Interviewer: The target is a winged helix-turn-helix DNA-binding protein from Bacteroidales: MNYNANVGNDVGNDMNDREMQLINLIRKEPKITAKDIANILNLSKRQCERIIADLKNKGMLSRRGTNRTGYWKVEDL

The starting antibody Fv, with heavy (HC) and light (LC) chains each numbered sequentially, is: VH: QVQLQESGPGLVAPSQSLSITCTVSGFSLTNKSINWVRQPPGKGLEWLGMIINGKYKSYNSALKSRLSISKDNSKSQVFLKMNSLHTDDTARYYCAREKRQSLKYWGQGTTLTVSS VL: DIVLTQSPASLSASVGETVTITCRASGNIYEILAWYQQKQGKSPQLLVYYADELADGVPSRFSGSGSGTQYSLKINSLQPEDFGSYYCQHIEGLTVTFGGGTKLEIK

The predicted pose of the binder on its target:
């Protein structure tokens, strides 16, 4: 019997790859726009907006300032 | 209550390997950033690396070739391994949980002495 | 990678004085800066996150400020329990950076 509890649980229970990629872009460039995120991750505008909204609803992400001059904060990880 | 506790060998000979375990309680390790930090006697804090999950890890570039960080969510444990120890690796080793892009919760640390 | 330069490296002050410790970043860090206090023989303790947000339980005599590349920690009305070391810290992506530290000694 193959026992891989760490790998299986960690992968299955972690933030999905798209969400983590988005969080990492923000952690590296807090002023990155949703447009640039969508382009880098090869997401549609709608997909990107949905991921951002979900992370905001989870309390993991917030925006400070205006949409053009503001920046992102990663609230929980 | 969120708690982290490090455990390690205390004393190790040069050229050997270090294994330190961080055991956590009061939260699930899933989607949490756990960082390793060391402090040589009388010196400042030195970040060693971090793990969020098996895909998202990072190491201090100066030490990367000797470091490995892993975790077991079901055991609530994070592991630090360091190979090819030398006396400059003598330090207090901490694990810490990130929140709001800061290290909010710290273990008490465990002392490693590298000596013949 | 971002480099954090703290100053001064050490500082002596009397009880009741106000002190300011600075942390300069090699590039814009967007107020993603934390401050820690470490008393001898103890683990670091978070004082400030996001440059100016006081962590739970931290006395109001501590305050953080700054933007861009320049940040400060101010301690008003210094108390005997405030002696120790202070570190600034930044996270960018998956990389953590600490300043070199400031040792605060009470006269």
């Amino acid at each position: 019997m193959n026992y891989n509890a760490n790998v299986g649980n960690d992968v299955g229970n972690d933030m999905n790859d798209r969400e983590m990629q988005l969080i990492n872009l923000i952690r590296k460039e807090p002023k990155i726009t949703a447009k640039d995120i969508a382009n880098i991750l090869n997401l549609s505008k709608r997909q990107c907006e949905r991921i951002i909204a979900d992370l905001k609803n989870k309390g993991m992400l917030s925006r400070r300032g205006t949409n053009r001059t503001g920046y992102w904060k990663v609230e929980d990880l | 209550q969120v708690q982290l506790q490090e455990s390690g060998p205390g004393l190790v000979a040069p050229s050997q390997s270090l294994s330190i375990t961080c055991t956590v309680s009061g939260f699930s390790l899933t989607n949490k950033s756990i960082n390793w930090v060391r402090q040589p006697p009388g010196k400042g804090l030195e970040w060693l690396g971090m793990i969020i999950n098996g895909k998202y890890k990072s190491y201090n570039s100066a030490l990367k070739s000797r470091l490995s960080i892993s975790k077991d969510n079901s055991k609530s444990q994070v592991f630090l391994k360091m190979n090819s120890l030398h006396t400059d690796d003598t330090a207090r080793y901490y694990c810490a949980r990130e929140k709001r892009q800061s290290l909010k919760y710290w273990g008490q640390g465990t002392t490693l002495t590298v000596s013949s | 990678d971002i480099v954090l330069t703290q100053s001064p490296a050490s500082l002596s002050a009397s009880v009741g004085e106000t002190v300011t410790i600075t942390c300069r970043a090699s590039g814009n860090i967007y107020e993603i800066l934390a401050w820690y206090q470490q008393k001898q023989g103890k683990s670091p303790q978070l004082l400030v996150y996001y440059a100016d947000e006081l962590a739970d339980g931290v006395p109001s005599r501590f305050s953080g400020s700054g933007s861009g590349t320049q940040y400060s920690l101010k301690i008003n009305s210094l108390q005997p329990e405030d002696f120790g070391s202070y570190y600034c810290q930044h996270i960018e992506g998956l990389t953590v950076t600490f300043g070199g530290g400031t040792k605060l000694e009470i006269k």

Designer: All structures and binding effects discussed here are computed predictions, not measurements.

Interviewer: What does HC N31D/S33T, in CDR-H1, do?

Designer: The modelled interface deteriorates. HC N31 lies against target D14 and hydrogen-bonds to the M15 backbone, whereas aspartate only grazes the target. HC T33 gains a hydrogen bond to the target L77 backbone, and the binder repositions. Repulsion from D14 may contribute, but this variant cannot separate the substitutions.

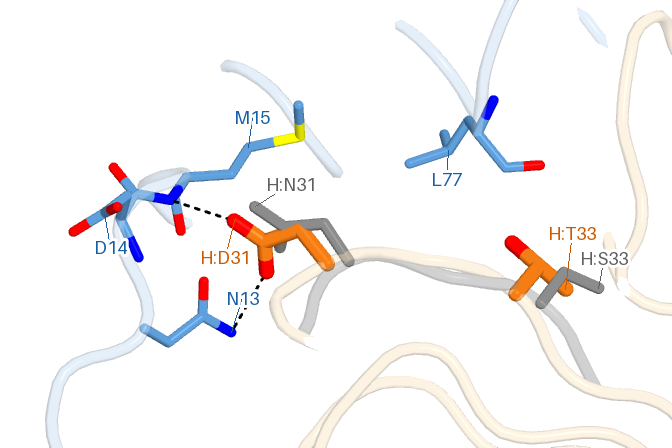
HC N31D/S33T near target N13, D14, M15 and L77, with old side chains gray, new ones orange and target residues blue. Each close-up shows one of several predicted models, with close polar atoms joined by dashes; the description keeps to bonds found in a majority of the models.

Interviewer: And HC G54K, in CDR-H2?

Designer: The prediction is about level with the running best, still the starting design. Neither glycine nor lysine makes lasting contact. The binder moves and LC E92 meets target K28, without net benefit.

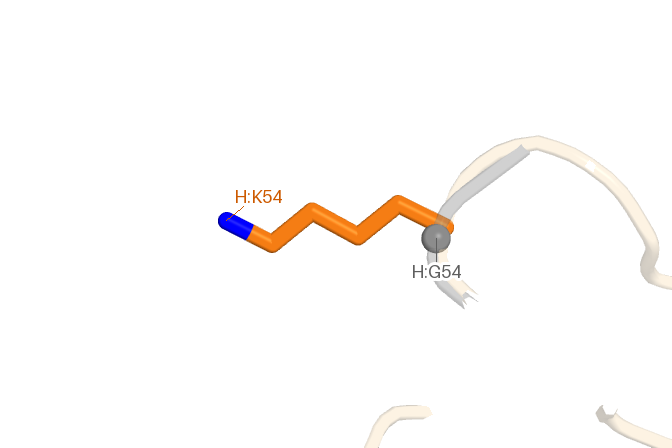
HC G54K, with the old binder overlaid on the new pose and no target residue close enough to draw.

Interviewer: What about HC S33E with LC G93T, in CDR-L3?

Designer: The modelled interface deteriorates sharply, and the binder cannot be placed reliably. In the running best, HC S33 touches target L77, and the LC G93 backbone hydrogen-bonds to target R27, including its backbone. Larger side chains might crowd either site.

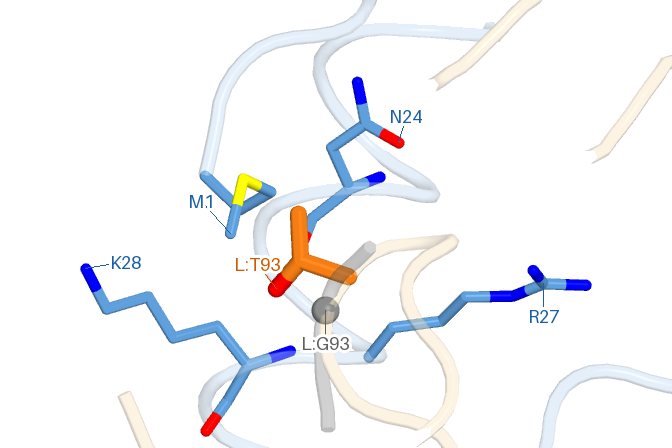
LC G93T with target M1, N24, R27 and K28.

Interviewer: How does LC E92L/L94F, in the same light-chain loop, fare?

Designer: It makes little predicted difference. Both original residues only skim the target. LC L92 now rests against target K28 and LC F94 against N24 and R27, while a changed pose pairs LC E53 with target R64. More contact does not automatically help.

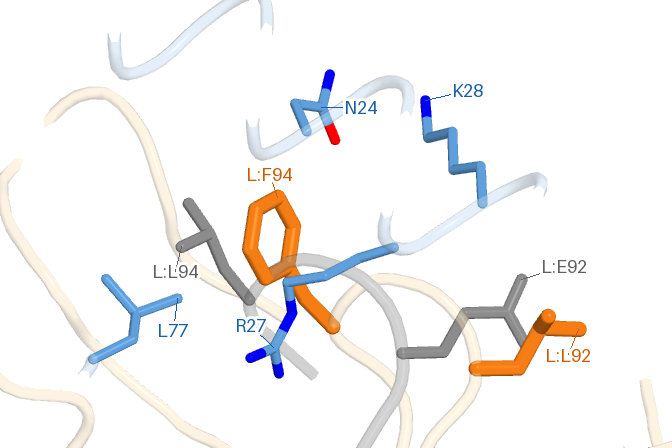
LC E92L/L94F with target N24, R27, K28 and L77.

Interviewer: What happens with HC T30S, in CDR-H1?

Designer: The modelled interface holds steady. Threonine touches target N13, while serine merely brushes D14, so the lost methyl group seems to matter little.

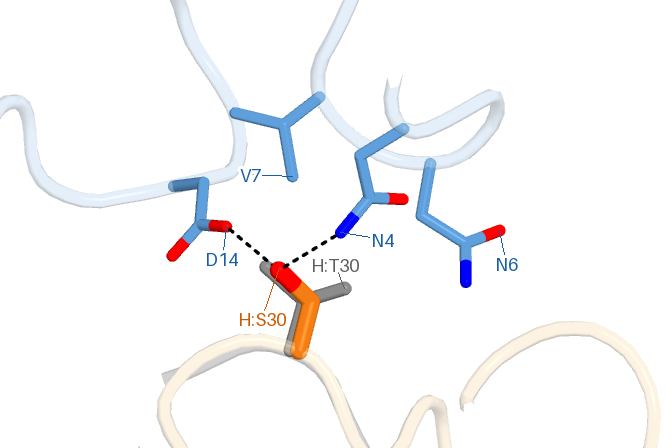
HC T30S near target N4, N6, V7 and D14, with the old binder overlaid on the new pose.

Interviewer: And LC G93L alone?

Designer: A large deterioration follows, with no trustworthy modelled arrangement. Changing this glycine is enough by itself to do the damage. Its lack of a side chain probably gives the backbone the room or flexibility to hydrogen-bond with target R27.

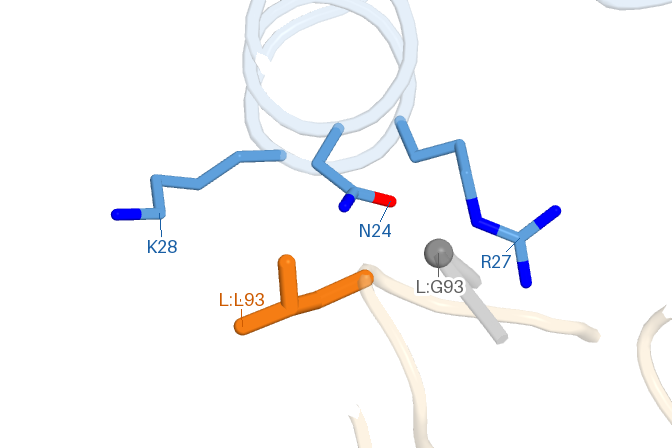
LC G93L with target N24, R27 and K28.

Interviewer: What does HC Y56I do in CDR-H2?

Designer: It makes the modelled interface deteriorate. Tyrosine lies against target M20, but isoleucine hardly reaches M20 or N24, perhaps because it is shorter and branches near the backbone. The binder resettles, bringing HC K99 to target D76 and LC Y30 to target Y71, without making up the loss.

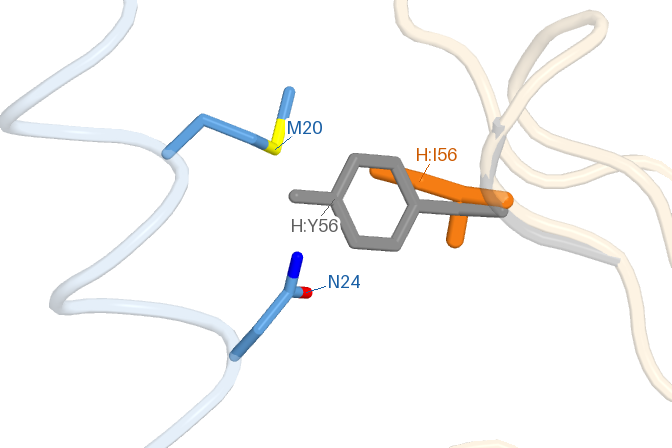
HC Y56I with target M20 and N24.

Interviewer: How about LC L94Y, in CDR-L3?

Designer: The prediction is essentially unchanged. Leucine grazes target N24 and R27, and tyrosine settles against N24. As with phenylalanine, a ring seems tolerated here without being rewarded.

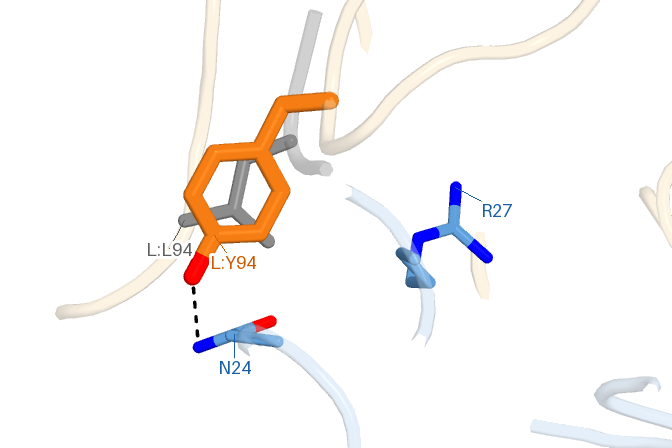
LC L94Y with target N24 and R27.

Interviewer: What comes of HC R100K, in CDR-H3, with LC G93P?

Designer: The modelled interface deteriorates. Lysine preserves arginine's salt bridge and backbone hydrogen bond with target E75. Proline touches target N24, R27 and K28 but loses glycine's hydrogen bonds to R27, making it the likelier cause. In the altered pose, HC Q101 reaches target R27 and LC E53 pairs with target R64 and K73, to no overall advantage.

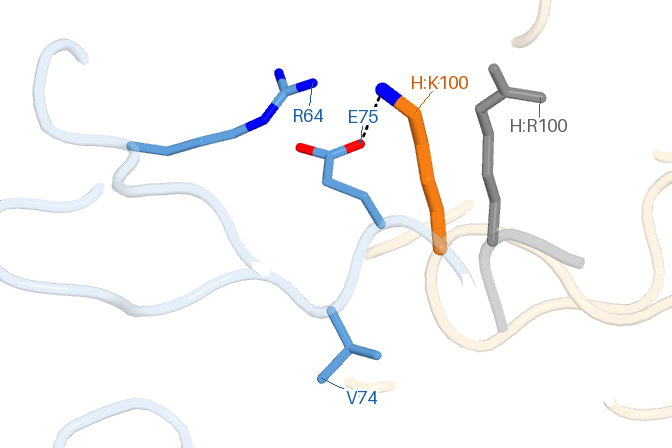
HC R100K with target R64, V74 and E75.

Interviewer: And HC I52H, in CDR-H2, with LC Y50A, in CDR-L2?

Designer: This pair also brings a predicted deterioration. Histidine keeps isoleucine's contacts with target M20 and L77, though it is more polar. Alanine gives up tyrosine's packing against target K73 and its hydrogen bond to the V74 backbone. The binder shifts, and HC Q101 meets target R27. The missing ring is a plausible cause, but histidine may share responsibility.

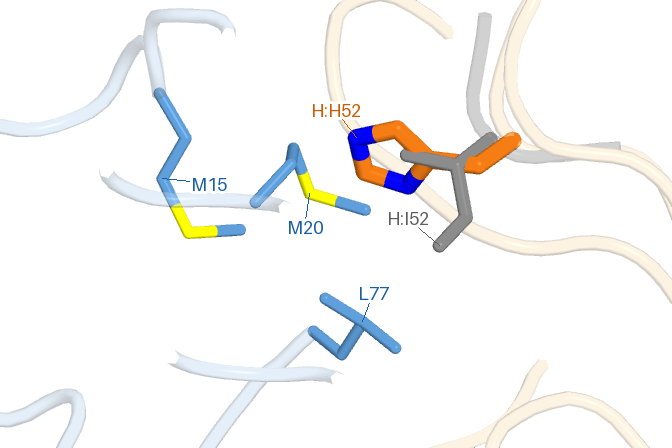
HC I52H with target M15, M20 and L77.

Interviewer: What about HC S33A with LC E92R?

Designer: The modelled interface improves, and this variant becomes the running best. Where serine simply touches target L77, alanine makes a backbone-to-backbone hydrogen bond with it. LC R92 lies against target K28, which glutamate only grazes. Both are positive, so charge attraction cannot explain that contact. Neither substitution can take sole credit.

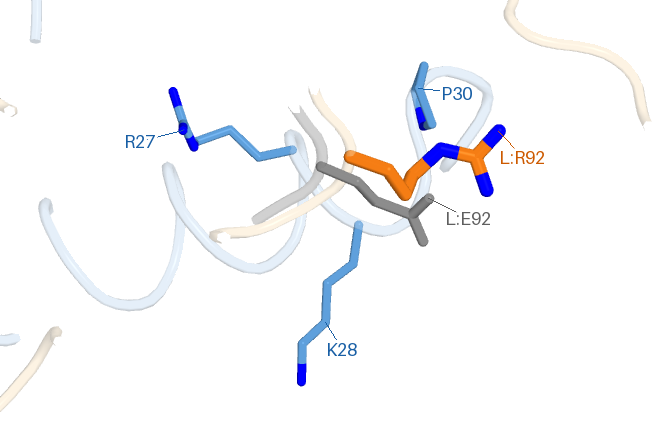
LC E92R with target R27, K28 and P30.

Interviewer: On that background, what does HC N31K/K32D do in CDR-H1?

Designer: The modelled interface deteriorates. In the running best, HC N31 hydrogen-bonds to target N13 and touches M20, while lysine barely reaches L77. HC D32 loses even lysine's faint contacts around target G12, N13, D76 and L77. HC K99 replaces HC R97 in pairing with D76, and the HC A33 backbone bond disappears. Aspartate may be unwelcome near acidic D76, though losing the asparagine could matter as much.

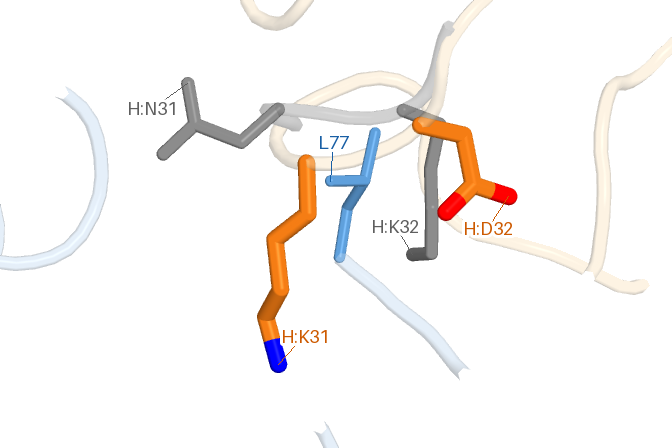
HC N31K/K32D near target L77, with the old binder overlaid on the new pose.

Interviewer: How does HC R100K fare with LC Y50W?

Designer: Together they improve the modelled interface and are carried forward. Lysine again keeps the bonds to target E75. Tryptophan gives up tyrosine's hydrogen bonds to target R64 and V74 but spreads across K73 and E75, and LC Y30 gains a backbone hydrogen bond to K73. The broader ring may suit those long side chains, although its effect is not isolated.

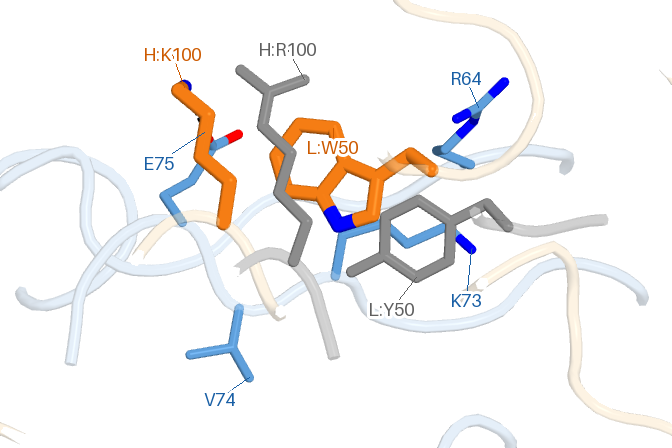
LC Y50W and HC R100K with target R64, K73, V74 and E75.

Interviewer: And HC I52V/Y56L, in CDR-H2?

Designer: There is no appreciable predicted change, so the running best stays. Valine retains contact with target M20 and L77. Leucine keeps tyrosine's contact with M20 but loses N24, which LC L94 picks up. Unlike isoleucine earlier, leucine still covers M20, suggesting that fit matters more than an aromatic ring.

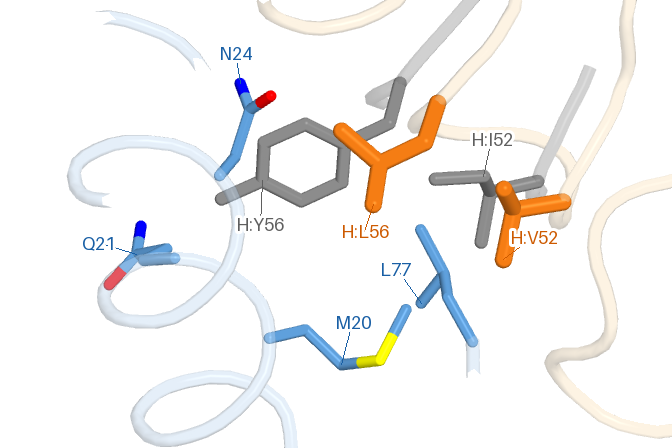
HC I52V/Y56L with target M20, Q21, N24 and L77.

Interviewer: What does HC K32R do in CDR-H1?

Designer: The modelled interface improves, giving a new running best. Lysine here touches target N13, whereas arginine forms salt bridges with D10 and D76 and lies against G12 and L77. Its broad guanidinium group probably lets it span both acids. HC S28 gains contacts with target D10 and V11, and HC T30 a backbone bond with target N13, although LC R92 loses a hydrogen bond to the target K28 backbone.

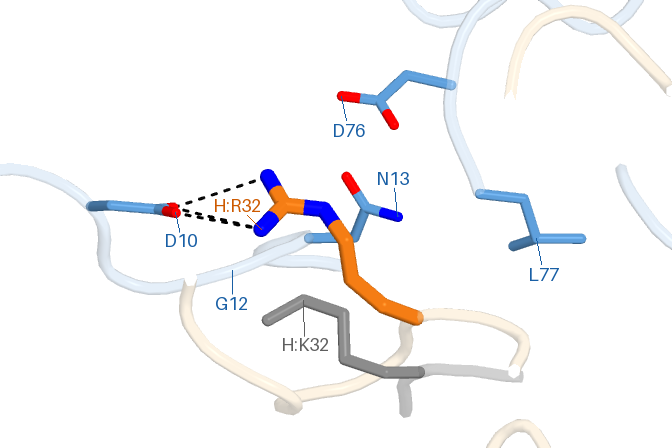
HC K32R with target D10, G12, N13, D76 and L77.

Interviewer: What about HC Q101Y, in CDR-H3, with LC W50D?

Designer: The result is a deterioration of the modelled interface. Tyrosine keeps glutamine's hydrogen bond to the target V74 backbone and adds contact with R27 and K73. Aspartate swaps tryptophan's packing for salt bridges with target R64 and K73, and LC E31 bonds to target Y71. However, HC K100 loses its salt bridge to target E75, HC A33 its packing with target L77, and LC Y30 its bond to K73. The new charge pairs apparently cannot compensate.

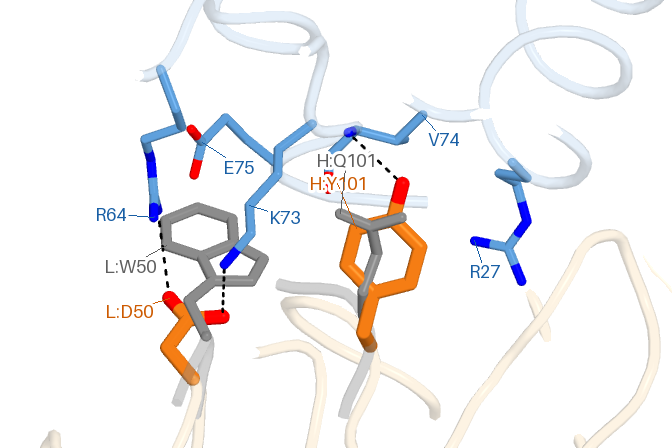
HC Q101Y and LC W50D with target R27, R64, K73, V74 and E75.

Interviewer: Which design is best overall?

Designer: The one carrying HC K32R/S33A/R100K and LC Y50W/E92R. Its modelled interface is greatly improved over the start and is predicted with confidence. Its sequence is: VH: QVQLQESGPGLVAPSQSLSITCTVSGFSLTNRAINWVRQPPGKGLEWLGMIINGKYKSYNSALKSRLSISKDNSKSQVFLKMNSLHTDDTARYYCAREKKQSLKYWGQGTTLTVSS VL: DIVLTQSPASLSASVGETVTITCRASGNIYEILAWYQQKQGKSPQLLVYWADELADGVPSRFSGSGSGTQYSLKINSLQPEDFGSYYCQHIRGLTVTFGGGTKLEIK

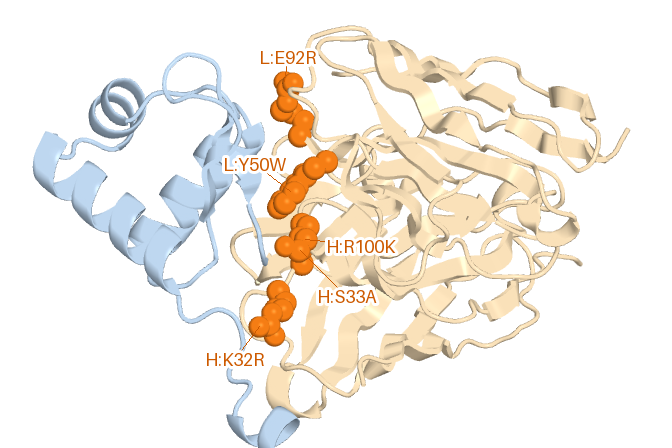
The whole final complex, with the target pale blue, the binder pale orange and side chains that differ from the start as orange spheres.

Interviewer: What does this target want from a binder?

Designer: The predictions favor positive side chains facing its acidic loops: arginine at HC 32 for target D10 and D76, HC R97 for D76, and lysine or arginine at HC 100 for E75. Target R27, in a helix, is held by HC E98 and the backbone of LC G93.

They also favor nonpolar residues at HC 52 and 56 that reach target M20, a small residue at HC 33 beside target L77, and a large aromatic at LC 50 over target R64, K73 and E75. HC N31 and Q101 supply hydrogen bonds to target N13 and V74. The preferences at HC 31, 33, 52 and 101 and LC 50 are less certain, since they rest on paired substitutions.

HC 54 and LC 94 appear tolerant. The predictions argue against acidic residues at HC 31 to 33, isoleucine at HC 56, losing the ring at LC 50 and, most clearly, replacing LC G93.